Side-chain swaps in a nanobody against a Bradyrhizobium STAS/SEC14 domain

The target is a STAS/SEC14 domain-containing protein from Bradyrhizobium, possibly just one domain of it. The site takes in its N-terminal strand, one face of a helix, and the loop that follows each. Every structure and binding outcome here is computed, and none is measured.

Target sequence: MIEVDADLEEGIVTARFRGAVTNREFIDLATTIANFGSVDRVLVYLDWVGIDRWAFSVPTAGGVNEWRRARKMIARAALVHQPRLNRQAAWLAAFLRKEGVKVRSWRPQNADAAATWLRIV

Starting nanobody sequence: QVQLQESGGGLVQAGGSLRLSCAASGTISSNPLMGWYRQAPGKERELVASITSRGKTKYADSVKGRFTISRDNAKNTVYLQMNSLKPEDTAVYYCAVYDFSGGVKVEDLTYWGQGTQVTVSS

Here is the predicted structure of the unmutated complex.
Amino acid sequence: MIEVDADLEEGIVTARFRGAVTNREFIDLATTIANFGSVDRVLVYLDWVGIDRWAFSVPTAGGVNEWRRARKMIARAALVHQPRLNRQAAWLAAFLRKEGVKVRSWRPQNADAAATWLRIV
Amino acid sequence: QVQLQESGGGLVQAGGSLRLSCAASGTISSNPLMGWYRQAPGKERELVASITSRGKTKYADSVKGRFTISRDNAKNTVYLQMNSLKPEDTAVYYCAVYDFSGGVKVEDLTYWGQGTQVTVSS
């Protein structure tokens, strides 16, 4: 499950991942970000603390294309996760950085620092 | 629930114009993102234009300078003025409303209209 809270006037998107996360949910998040018409680029807070597993092993070609569109809309991304997700976090961070997204990973105990860093002008 | 009512599609010659309207009714947050998508046969649905409640807009590259999105917040209505239409613009056009408030499940963020056909003849 992915829950999204967004403030398009502030340009901030918070996505909280919980339990099993499906490929469709992950693609829908990308589509949502890619379709933000109100801002040049957004700040994205990805909370992976509550994720148990990815219900898919490899993103589809359509999913990769949606995330290519989405990363063009992202200025910064904070990614909060447990160490067991280091590989997935590193993959997403590298993918986003190809479009110049500033990405930092944070341990859950540093979530407040992640939120502060995300908002630095 | 949000209900979307689209109008303004039809058949037009290349170089012509159409204006699409989409009225949203029901319970909507104070700050929805509204937009237009299109889907041609055998193609994926793509963003055409979107607009915030404060009037900030985004356009697909293929329609910039030809299409204009606008909204009337009092009527919860979004418009798409389509000028200099090309045969490539032929598609079903869908109205969409994104409601981001309250930590909504990602699959429940978007309300879709039924679509309106736009056909541009050469």
């Amino acid at each position: 499950m992915i829950e999204v809270d967004a403030d398009l006037e502030e340009g901030i998107v918070t996505a909280r991942f919980r339990g099993a996360v499906t490929n469709r949910e992950f693609i829908d998040l990308a589509t949502t970000i890619a379709n933000f018409g109100s801002v040049d680029r957004v700040l994205v807070y990805l909370d992976w603390v509550g994720i148990d597993r990815w219900a898919f092993s490899v993103p589809t070609a359509g999913g990769v294309n949606e995330w290519r569109r989405a990363r063009k809309m992202i200025a910064r991304a904070a990614l909060v996760h447990q160490p067991r997700l280091n590989r997935q976090a590193a993959w997403l961070a590298a993918f986003l950085r190809k479009e110049g997204v500033k990405v930092r990973s944070w341990r859950p105990q540093n979530a407040d620092a992640a939120a502060t860093w995300l908002r630095i002008v | 629930q949000v209900q979307l009512q689209e109008s303004g599609g039809g058949l037009v010659q290349a170089g012509g114009s159409l204006r699409l309207s989409c009225a949203a009714s029901g319970t909507i947050s104070s700050n929805p993102l509204m937009g237009w998508y299109r889907q041609a046969p055998g193609k994926e649905r793509e963003l055409v234009a979107s607009i915030t409640s404060r009037g900030k807009t985004k356009y697909a590259d293929s329609v910039k300078g030809r299409f204009t999105i606008s909204r009337d917040n009092a009527k919860n209505t979004v418009y798409l003025q389509m000028n200099s239409l090309k045969p490539e613009d032929t598609a079903v056009y869908y109205c969409a409303v994104y409601d981001f408030s309250g930590g909504v499940k990602v699959e429940d963020l978007t309300y879709w209209g039924q679509g309106t056909q736009v056909t541009v003849s050469s």

Numbering runs sequentially along each chain and follows no antibody scheme. Swaps are always in the binder. Each variant is built on and compared with the parent, meaning the best design so far.

At the start, the binder's CDR3 pairs backbone to backbone with target Ile2 and Val4, and sets side chains between that strand and the helix running through Glu25 to Asn35. CDR1 and CDR2 face the target loops around Leu8 and Phe36.

Versus the parent, the Lys105 to Met variant is predicted to be the weaker binder. This CDR3 lysine lies against target Met1, and with methionine the complex has no reliable pose. Losing a positive charge near target Glu3 may be the cost. The parent stays.

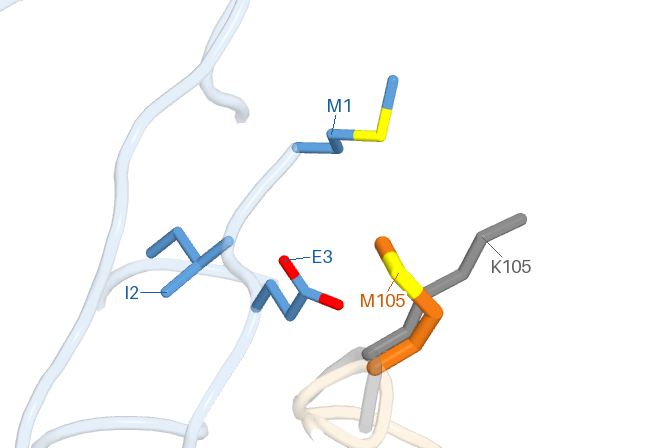
Lys105 to Met beside target Met1, Ile2 and Glu3, with the old side chain gray, the new one orange and target residues blue, as in all the close-ups. Each close-up shows one of several predicted models, with close polar atoms joined by dashes; the text follows the consensus of the predictions, so the two can differ.

The Ser53 to Arg variant is predicted to bind as strongly as the parent. The CDR2 serine has no steady contact, and arginine only grazes target Glu9. Nearby, binder Lys56 gains a salt bridge to target Asp40 and binder Lys58 meets target Val39, with no net benefit. The swap is not kept.

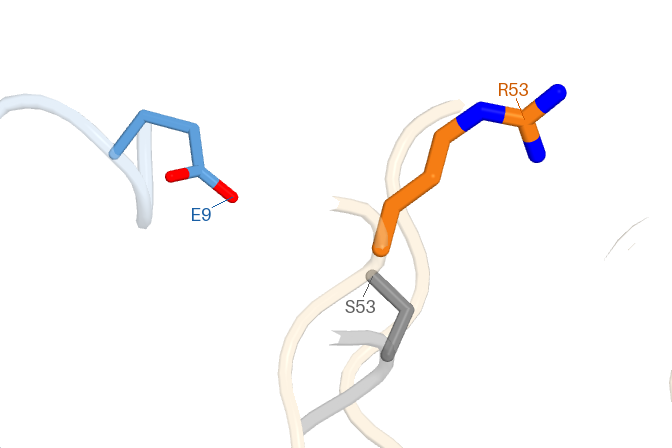
Ser53 to Arg, with target Glu9.

For the Ile28 to Leu variant, the predicted strength of binding persists. This CDR1 isoleucine makes no lasting contact with the target, so a similar side chain plausibly changes little. The variant's pose is uncertain, however, and Ile28 stays.

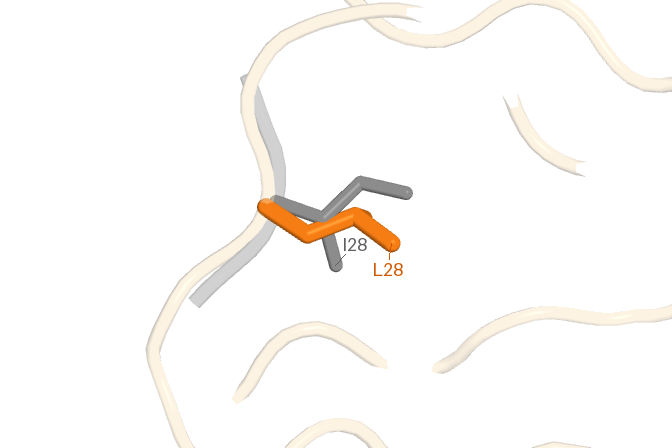
Ile28 to Leu, with no target residue close enough to draw.

Introducing Leu33 to Tyr, Tyr98 to Gln and Val106 to Phe into the binder lowers its predicted affinity. In the parent, CDR1 Leu33 rests on target Leu8 and Phe36, and CDR3 Tyr98 hydrogen-bonds to target Asn35. CDR3 Val106 pairs with the backbone of target Ile2 and nestles among Val4, Glu25, Asp28 and Leu29. The larger rings might crowd these spots, but the variant has no dependable pose and no swap can be singled out. All are dropped.

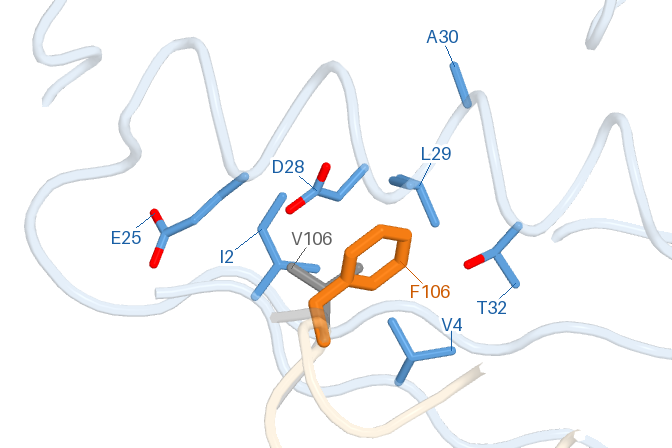
Val106 to Phe among target Ile2, Val4, Glu25, Asp28, Leu29 and Thr32.

Introduced into the parent, Phe100 to Trp produces a predicted loss in binding. The CDR3 phenylalanine sits in a largely nonpolar pocket of target Ala6, Leu8, Thr32 and Phe36. With tryptophan the complex cannot be placed with confidence, which suggests the pocket lacks room for a double ring. Phe100 stays.

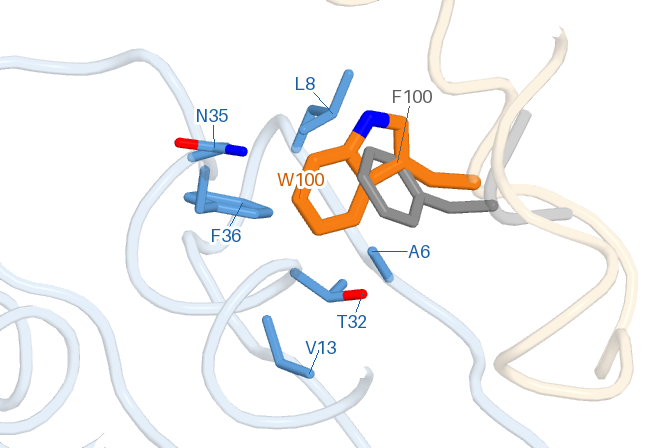
Phe100 to Trp, with target Ala6, Leu8, Thr32 and Phe36.

With Gly103 to Leu, binding is expected to stay level with the parent. The CDR3 glycine skims target Glu3, Val4 and Asp5. Leucine lies against all of them and reaches target Arg16, while binder Val106 loses touch with target Leu29. A greasy side chain on this mostly charged surface seems to earn little, and it is not adopted.

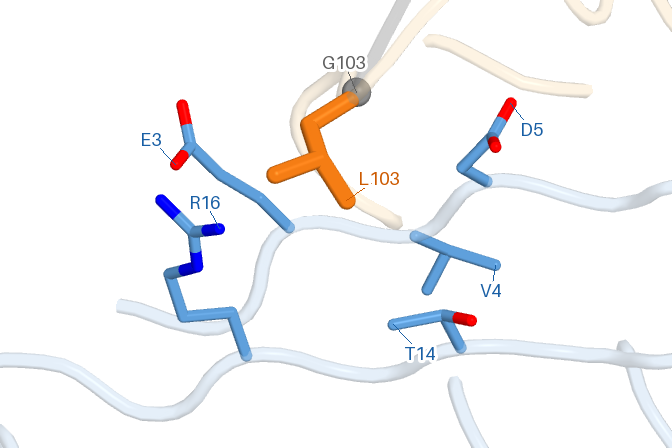
Gly103 to Leu over target Glu3, Val4, Asp5 and Arg16.

The variant combining Thr52 to Arg, Arg54 to Tyr and Leu109 to Phe is modelled as a weaker binder than the parent. In the parent's CDR2, Thr52 brushes target Leu8, Glu9 and Ser38, and Arg54 leans on Glu9. CDR3 Leu109 covers target Val4 and Thr32. The variant settles into no clear pose, so added bulk and the relocated charge are both possible causes. The parent is unchanged.

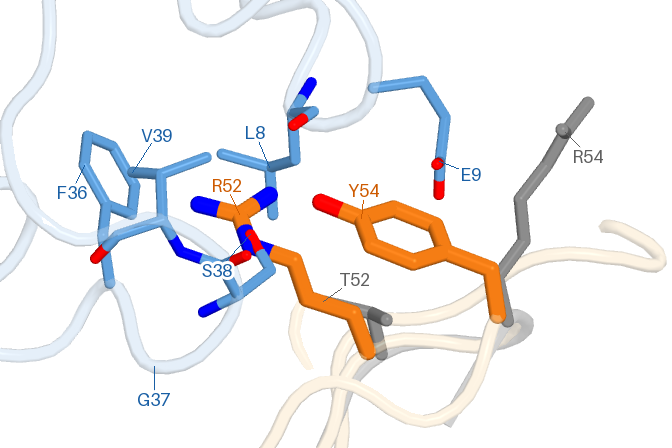
Thr52 to Arg and Arg54 to Tyr, laid onto the earlier design's pose, near target Leu8, Glu9 and Ser38.

The variant with Thr52 to Ile, Gly102 to Tyr and Val104 to His is predicted to bind less strongly. Isoleucine removes a hydroxyl near target Glu9. In CDR3, Gly102 lies just within reach of target Asp5, and Val104 pairs with the backbone of target Val4. Valine favors strand geometry, so replacing it could loosen that pairing, but there is no trustworthy pose to check and the swaps are not separated. None is kept.

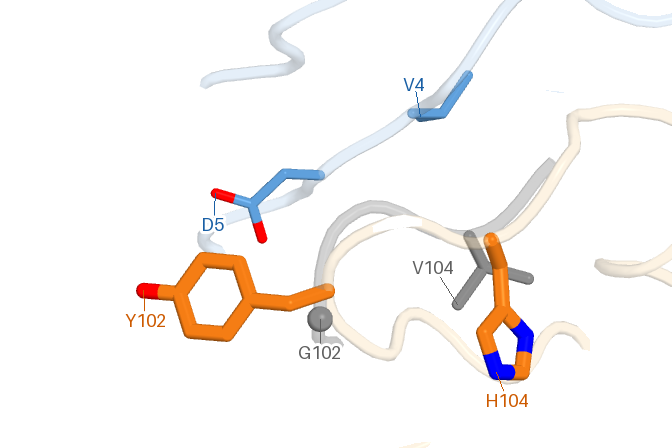
Val104 to His and Gly102 to Tyr beside target Val4 and Asp5.

For Leu33 to Lys, Ser50 to Phe and Val104 to Asp together, the predicted strength of binding shrinks. Lysine brings a charge to the spot facing nonpolar target Leu8 and Phe36. Phenylalanine replaces a small CDR2 serine next to target Phe36 and Gly37, and aspartate is a poor strand former beside an already acidic target strand. Any of these could hurt, and the pose is unresolved. The parent stands.

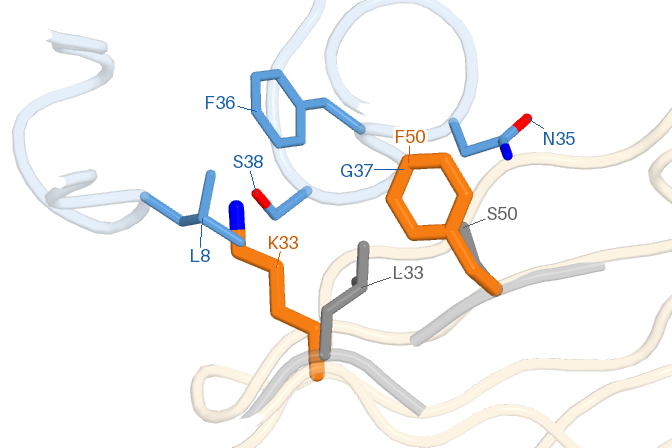
Leu33 to Lys and Ser50 to Phe, laid onto the earlier design's pose, near target Leu8, Phe36 and Gly37.

Introducing Arg54 to Ile, Gly102 to Ala and Gly103 to Asn lowers the binder's predicted affinity. The swaps remove a positive charge from beside target Glu9 and may stiffen CDR3 near target Asp5. Position 103 tolerated leucine, so glycine itself does not appear essential there. Without a credible pose the cause stays open, and the set is discarded.

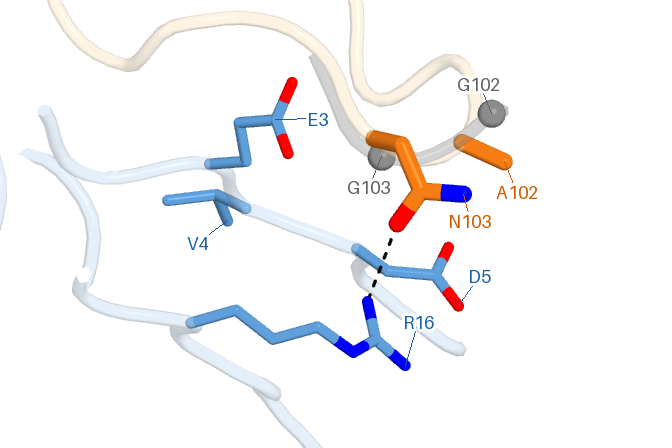
Gly103 to Asn and Gly102 to Ala, with target Glu3, Val4, Asp5 and Arg16.

Introduced into the parent, Pro32 to Asn produces a large predicted gain in binding. The CDR1 proline has no steady contact, and asparagine only just reaches target Leu8. More happens around it: binder Asn31 now hydrogen-bonds to the backbone of target Ala6, binder Leu33 trades target Phe36 for Gly37, and binder Phe100 adds target Asp5. Proline restricts the backbone, so its removal may let CDR1 settle against the target. This variant becomes the parent.

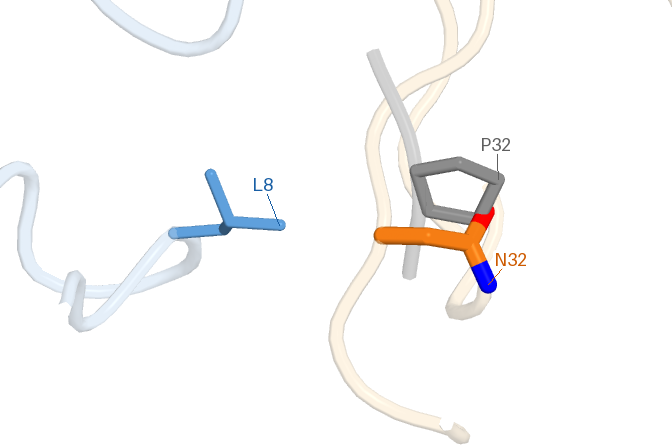
Pro32 to Asn, with target Leu8.

With Glu107 to Ser, binding is expected to stay level with the new parent. The CDR3 glutamate sits close to the like charge of target Glu25. Serine removes that pairing and hydrogen-bonds to target Asp28. Both changes look helpful, but they may count for little in solvent at the rim of the interface. Glu107 stays.

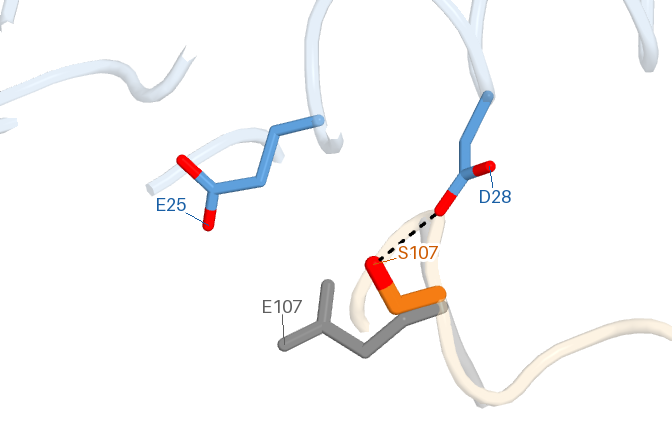
Glu107 to Ser beside target Glu25 and Asp28.

Versus the parent, the Tyr98 to Leu variant is predicted to be the stronger binder. Tyrosine presses on target Thr32 and hydrogen-bonds to Asn35, whereas leucine touches both only lightly. The contacts do not explain the gain, though a smaller side chain might let the helix sit more comfortably. Leu98 is carried forward.

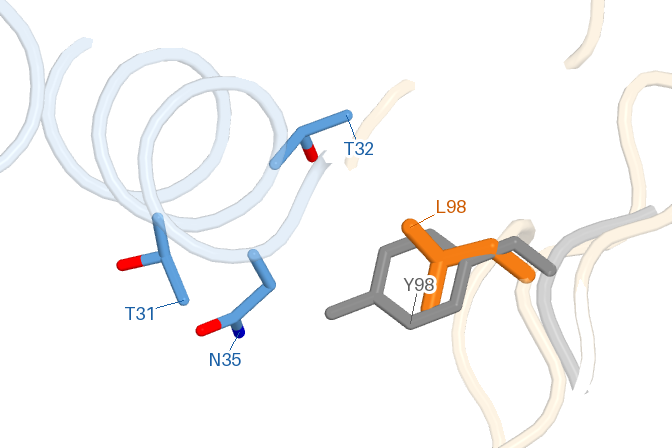
Tyr98 to Leu facing target Thr31, Thr32 and Asn35.

The Glu107 to Ser variant, now built on the Leu98 parent, is expected to bind as strongly as that parent. Serine again exchanges closeness to target Glu25 for a hydrogen bond to target Asp28. The repeat suggests that this charge repulsion is not limiting, and the swap is again left out.

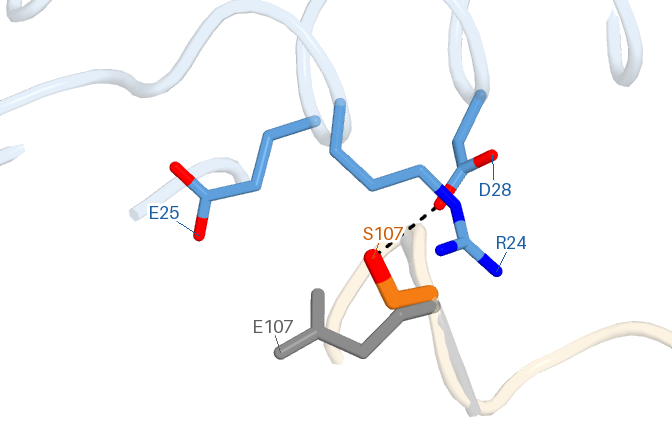
Glu107 to Ser, with target Arg24, Glu25 and Asp28.

For the Phe100 to Arg variant, the predicted strength of binding shrinks sharply. Arginine forms a salt bridge with target Asp5 and a hydrogen bond to the Ala6 backbone, but gives up the ring's contacts with Val4, Thr32 and Phe36. Binder Leu98 picks up target Leu8 and Phe36, while binder Asn31 loses its bond to Ala6 and binder Thr52 leaves Leu8. The new polar contacts apparently cannot repay the lost nonpolar packing. Phe100 is retained.

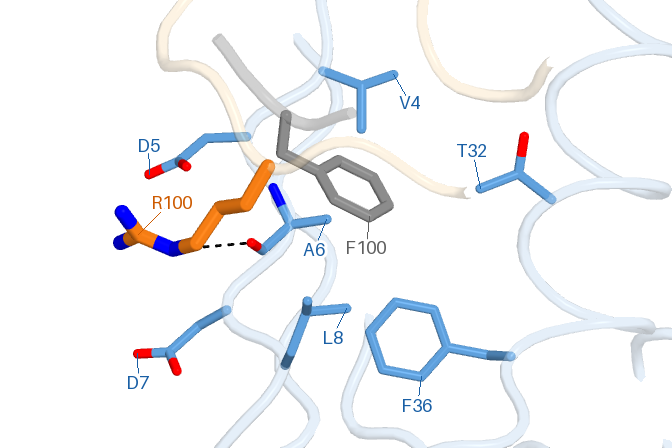
Phe100 to Arg among target Val4, Asp5, Ala6, Leu8, Thr32 and Phe36.

Introducing Lys58 to Asn keeps the binder's predicted affinity. Both side chains at this CDR2 position lie on target Gly37 and Val39, and asparagine adds a hydrogen bond to the Val39 backbone. Binder Leu47 gains target Gly37 as binder Leu33 loses target Ser38. The loop seems to accept either polar residue, and Lys58 stays.

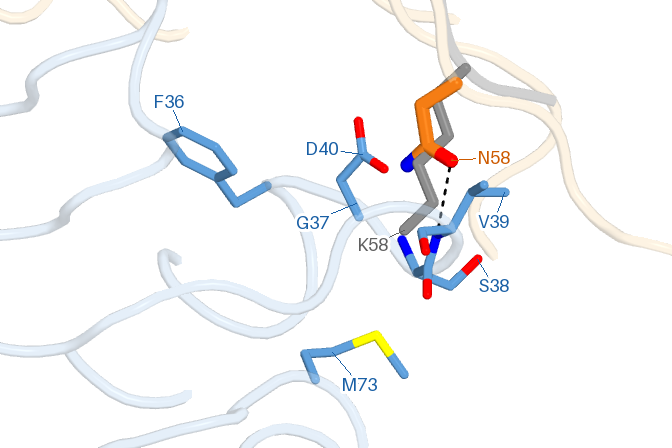
Lys58 to Asn along the target loop from Phe36 to Asp40.

Introduced together into CDR3, Gly102 to Arg, Lys105 to Arg and Thr110 to Leu produce a predicted gain in binding. All the new side chains make only glancing contact. Arg102 comes near target Asp5, Arg105 skims Met1 through Glu3 where lysine lay on Met1, and Leu110 brushes Thr31 and Asn35 where threonine brushed Thr32.

Around them, binder Gly103 gains a backbone hydrogen bond to target Asp5, binder Val104 closes on target Val4, and binder Leu47 meets target Gly37. Binder Lys58 lets go of Gly37, and binder Phe100 of Asp5. Extra positive charge along an acidic strand and snugger pairing are plausible reasons, but no single swap can take the credit. All are carried forward.

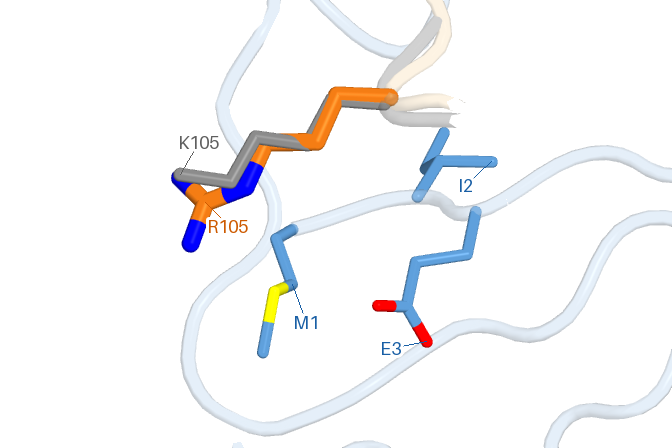
Lys105 to Arg beside target Met1, Ile2 and Glu3.

With Thr52 to Ile, Phe100 to Gln and Leu109 to Phe, binding is expected to decrease relative to the parent. Isoleucine still touches target Glu9 but lacks threonine's hydrogen bond to it. Glutamine bonds to the backbone of target Ala6 and Leu8 while leaving Val4, Thr32 and Phe36. Phe109 spreads from target Val4 and Thr32 onto Ala6 and Phe36, perhaps partly refilling the pocket.

Binder Glu44 and Arg45 newly engage target Arg69, but binder Asn31 loses its bond to target Ala6, Arg54 its contact with Glu9, and Lys56 its bond to the Glu9 backbone. The loss fits the earlier swaps of Phe100, though the other changes may share in it. The parent stays.

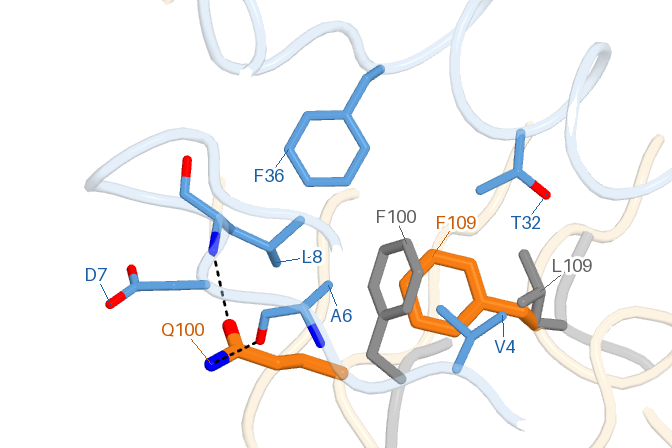
Phe100 to Gln and Leu109 to Phe, with target Val4, Ala6, Leu8, Thr32 and Phe36.

The best design overall carries Pro32 to Asn, Tyr98 to Leu, Gly102 to Arg, Lys105 to Arg and Thr110 to Leu. It is predicted to bind far better than the starting nanobody, and its interface is modelled with confidence.

Final sequence: QVQLQESGGGLVQAGGSLRLSCAASGTISSNNLMGWYRQAPGKERELVASITSRGKTKYADSVKGRFTISRDNAKNTVYLQMNSLKPEDTAVYYCAVLDFSRGVRVEDLLYWGQGTQVTVSS

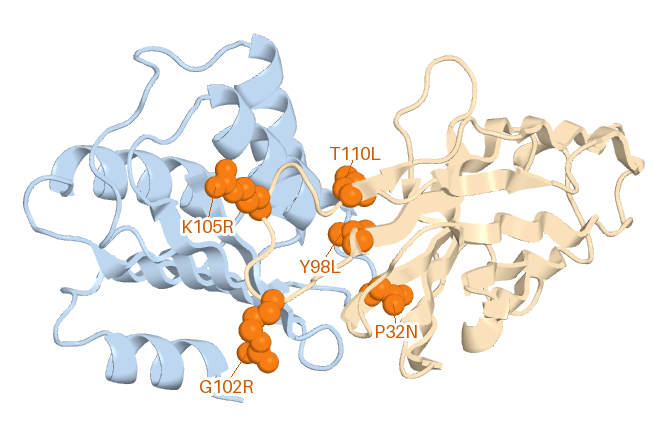
The whole final complex, with the target pale blue, the binder pale orange and the side chains that differ from the start as orange spheres.

Against this target, the predictions favor a CDR3 that pairs with the N-terminal strand through binder Gly103, Val104 and Val106, and covers the adjoining nonpolar groove with Phe100, Val106 and Leu109. Phenylalanine at 100 is the clearest preference, since both a larger ring and a charged side chain fare worse. Leucine is favored over tyrosine at 98, and positive charge appears to suit 105 and possibly 102.

In CDR1, they favor asparagine over proline at 32, with Asn31 reaching the backbone of target Ala6 and Leu33 on target Leu8. The best design's CDR2 meets the target loops with polar and basic side chains: Ser50 at target Gly37, Thr52, Arg54 and Lys56 at Glu9, and Lys58 at Val39 and Asp40.

The single swaps tried at binder positions 28, 53, 58, 103 and 107 make little predicted difference. Larger side chains at 33, 50, 52, 106 and 109, and replacements of Arg54 or Val104, call for caution, though they appear only in combinations. Above all, the predictions argue against trading the nonpolar packing at position 100 for extra hydrogen bonds or a salt bridge.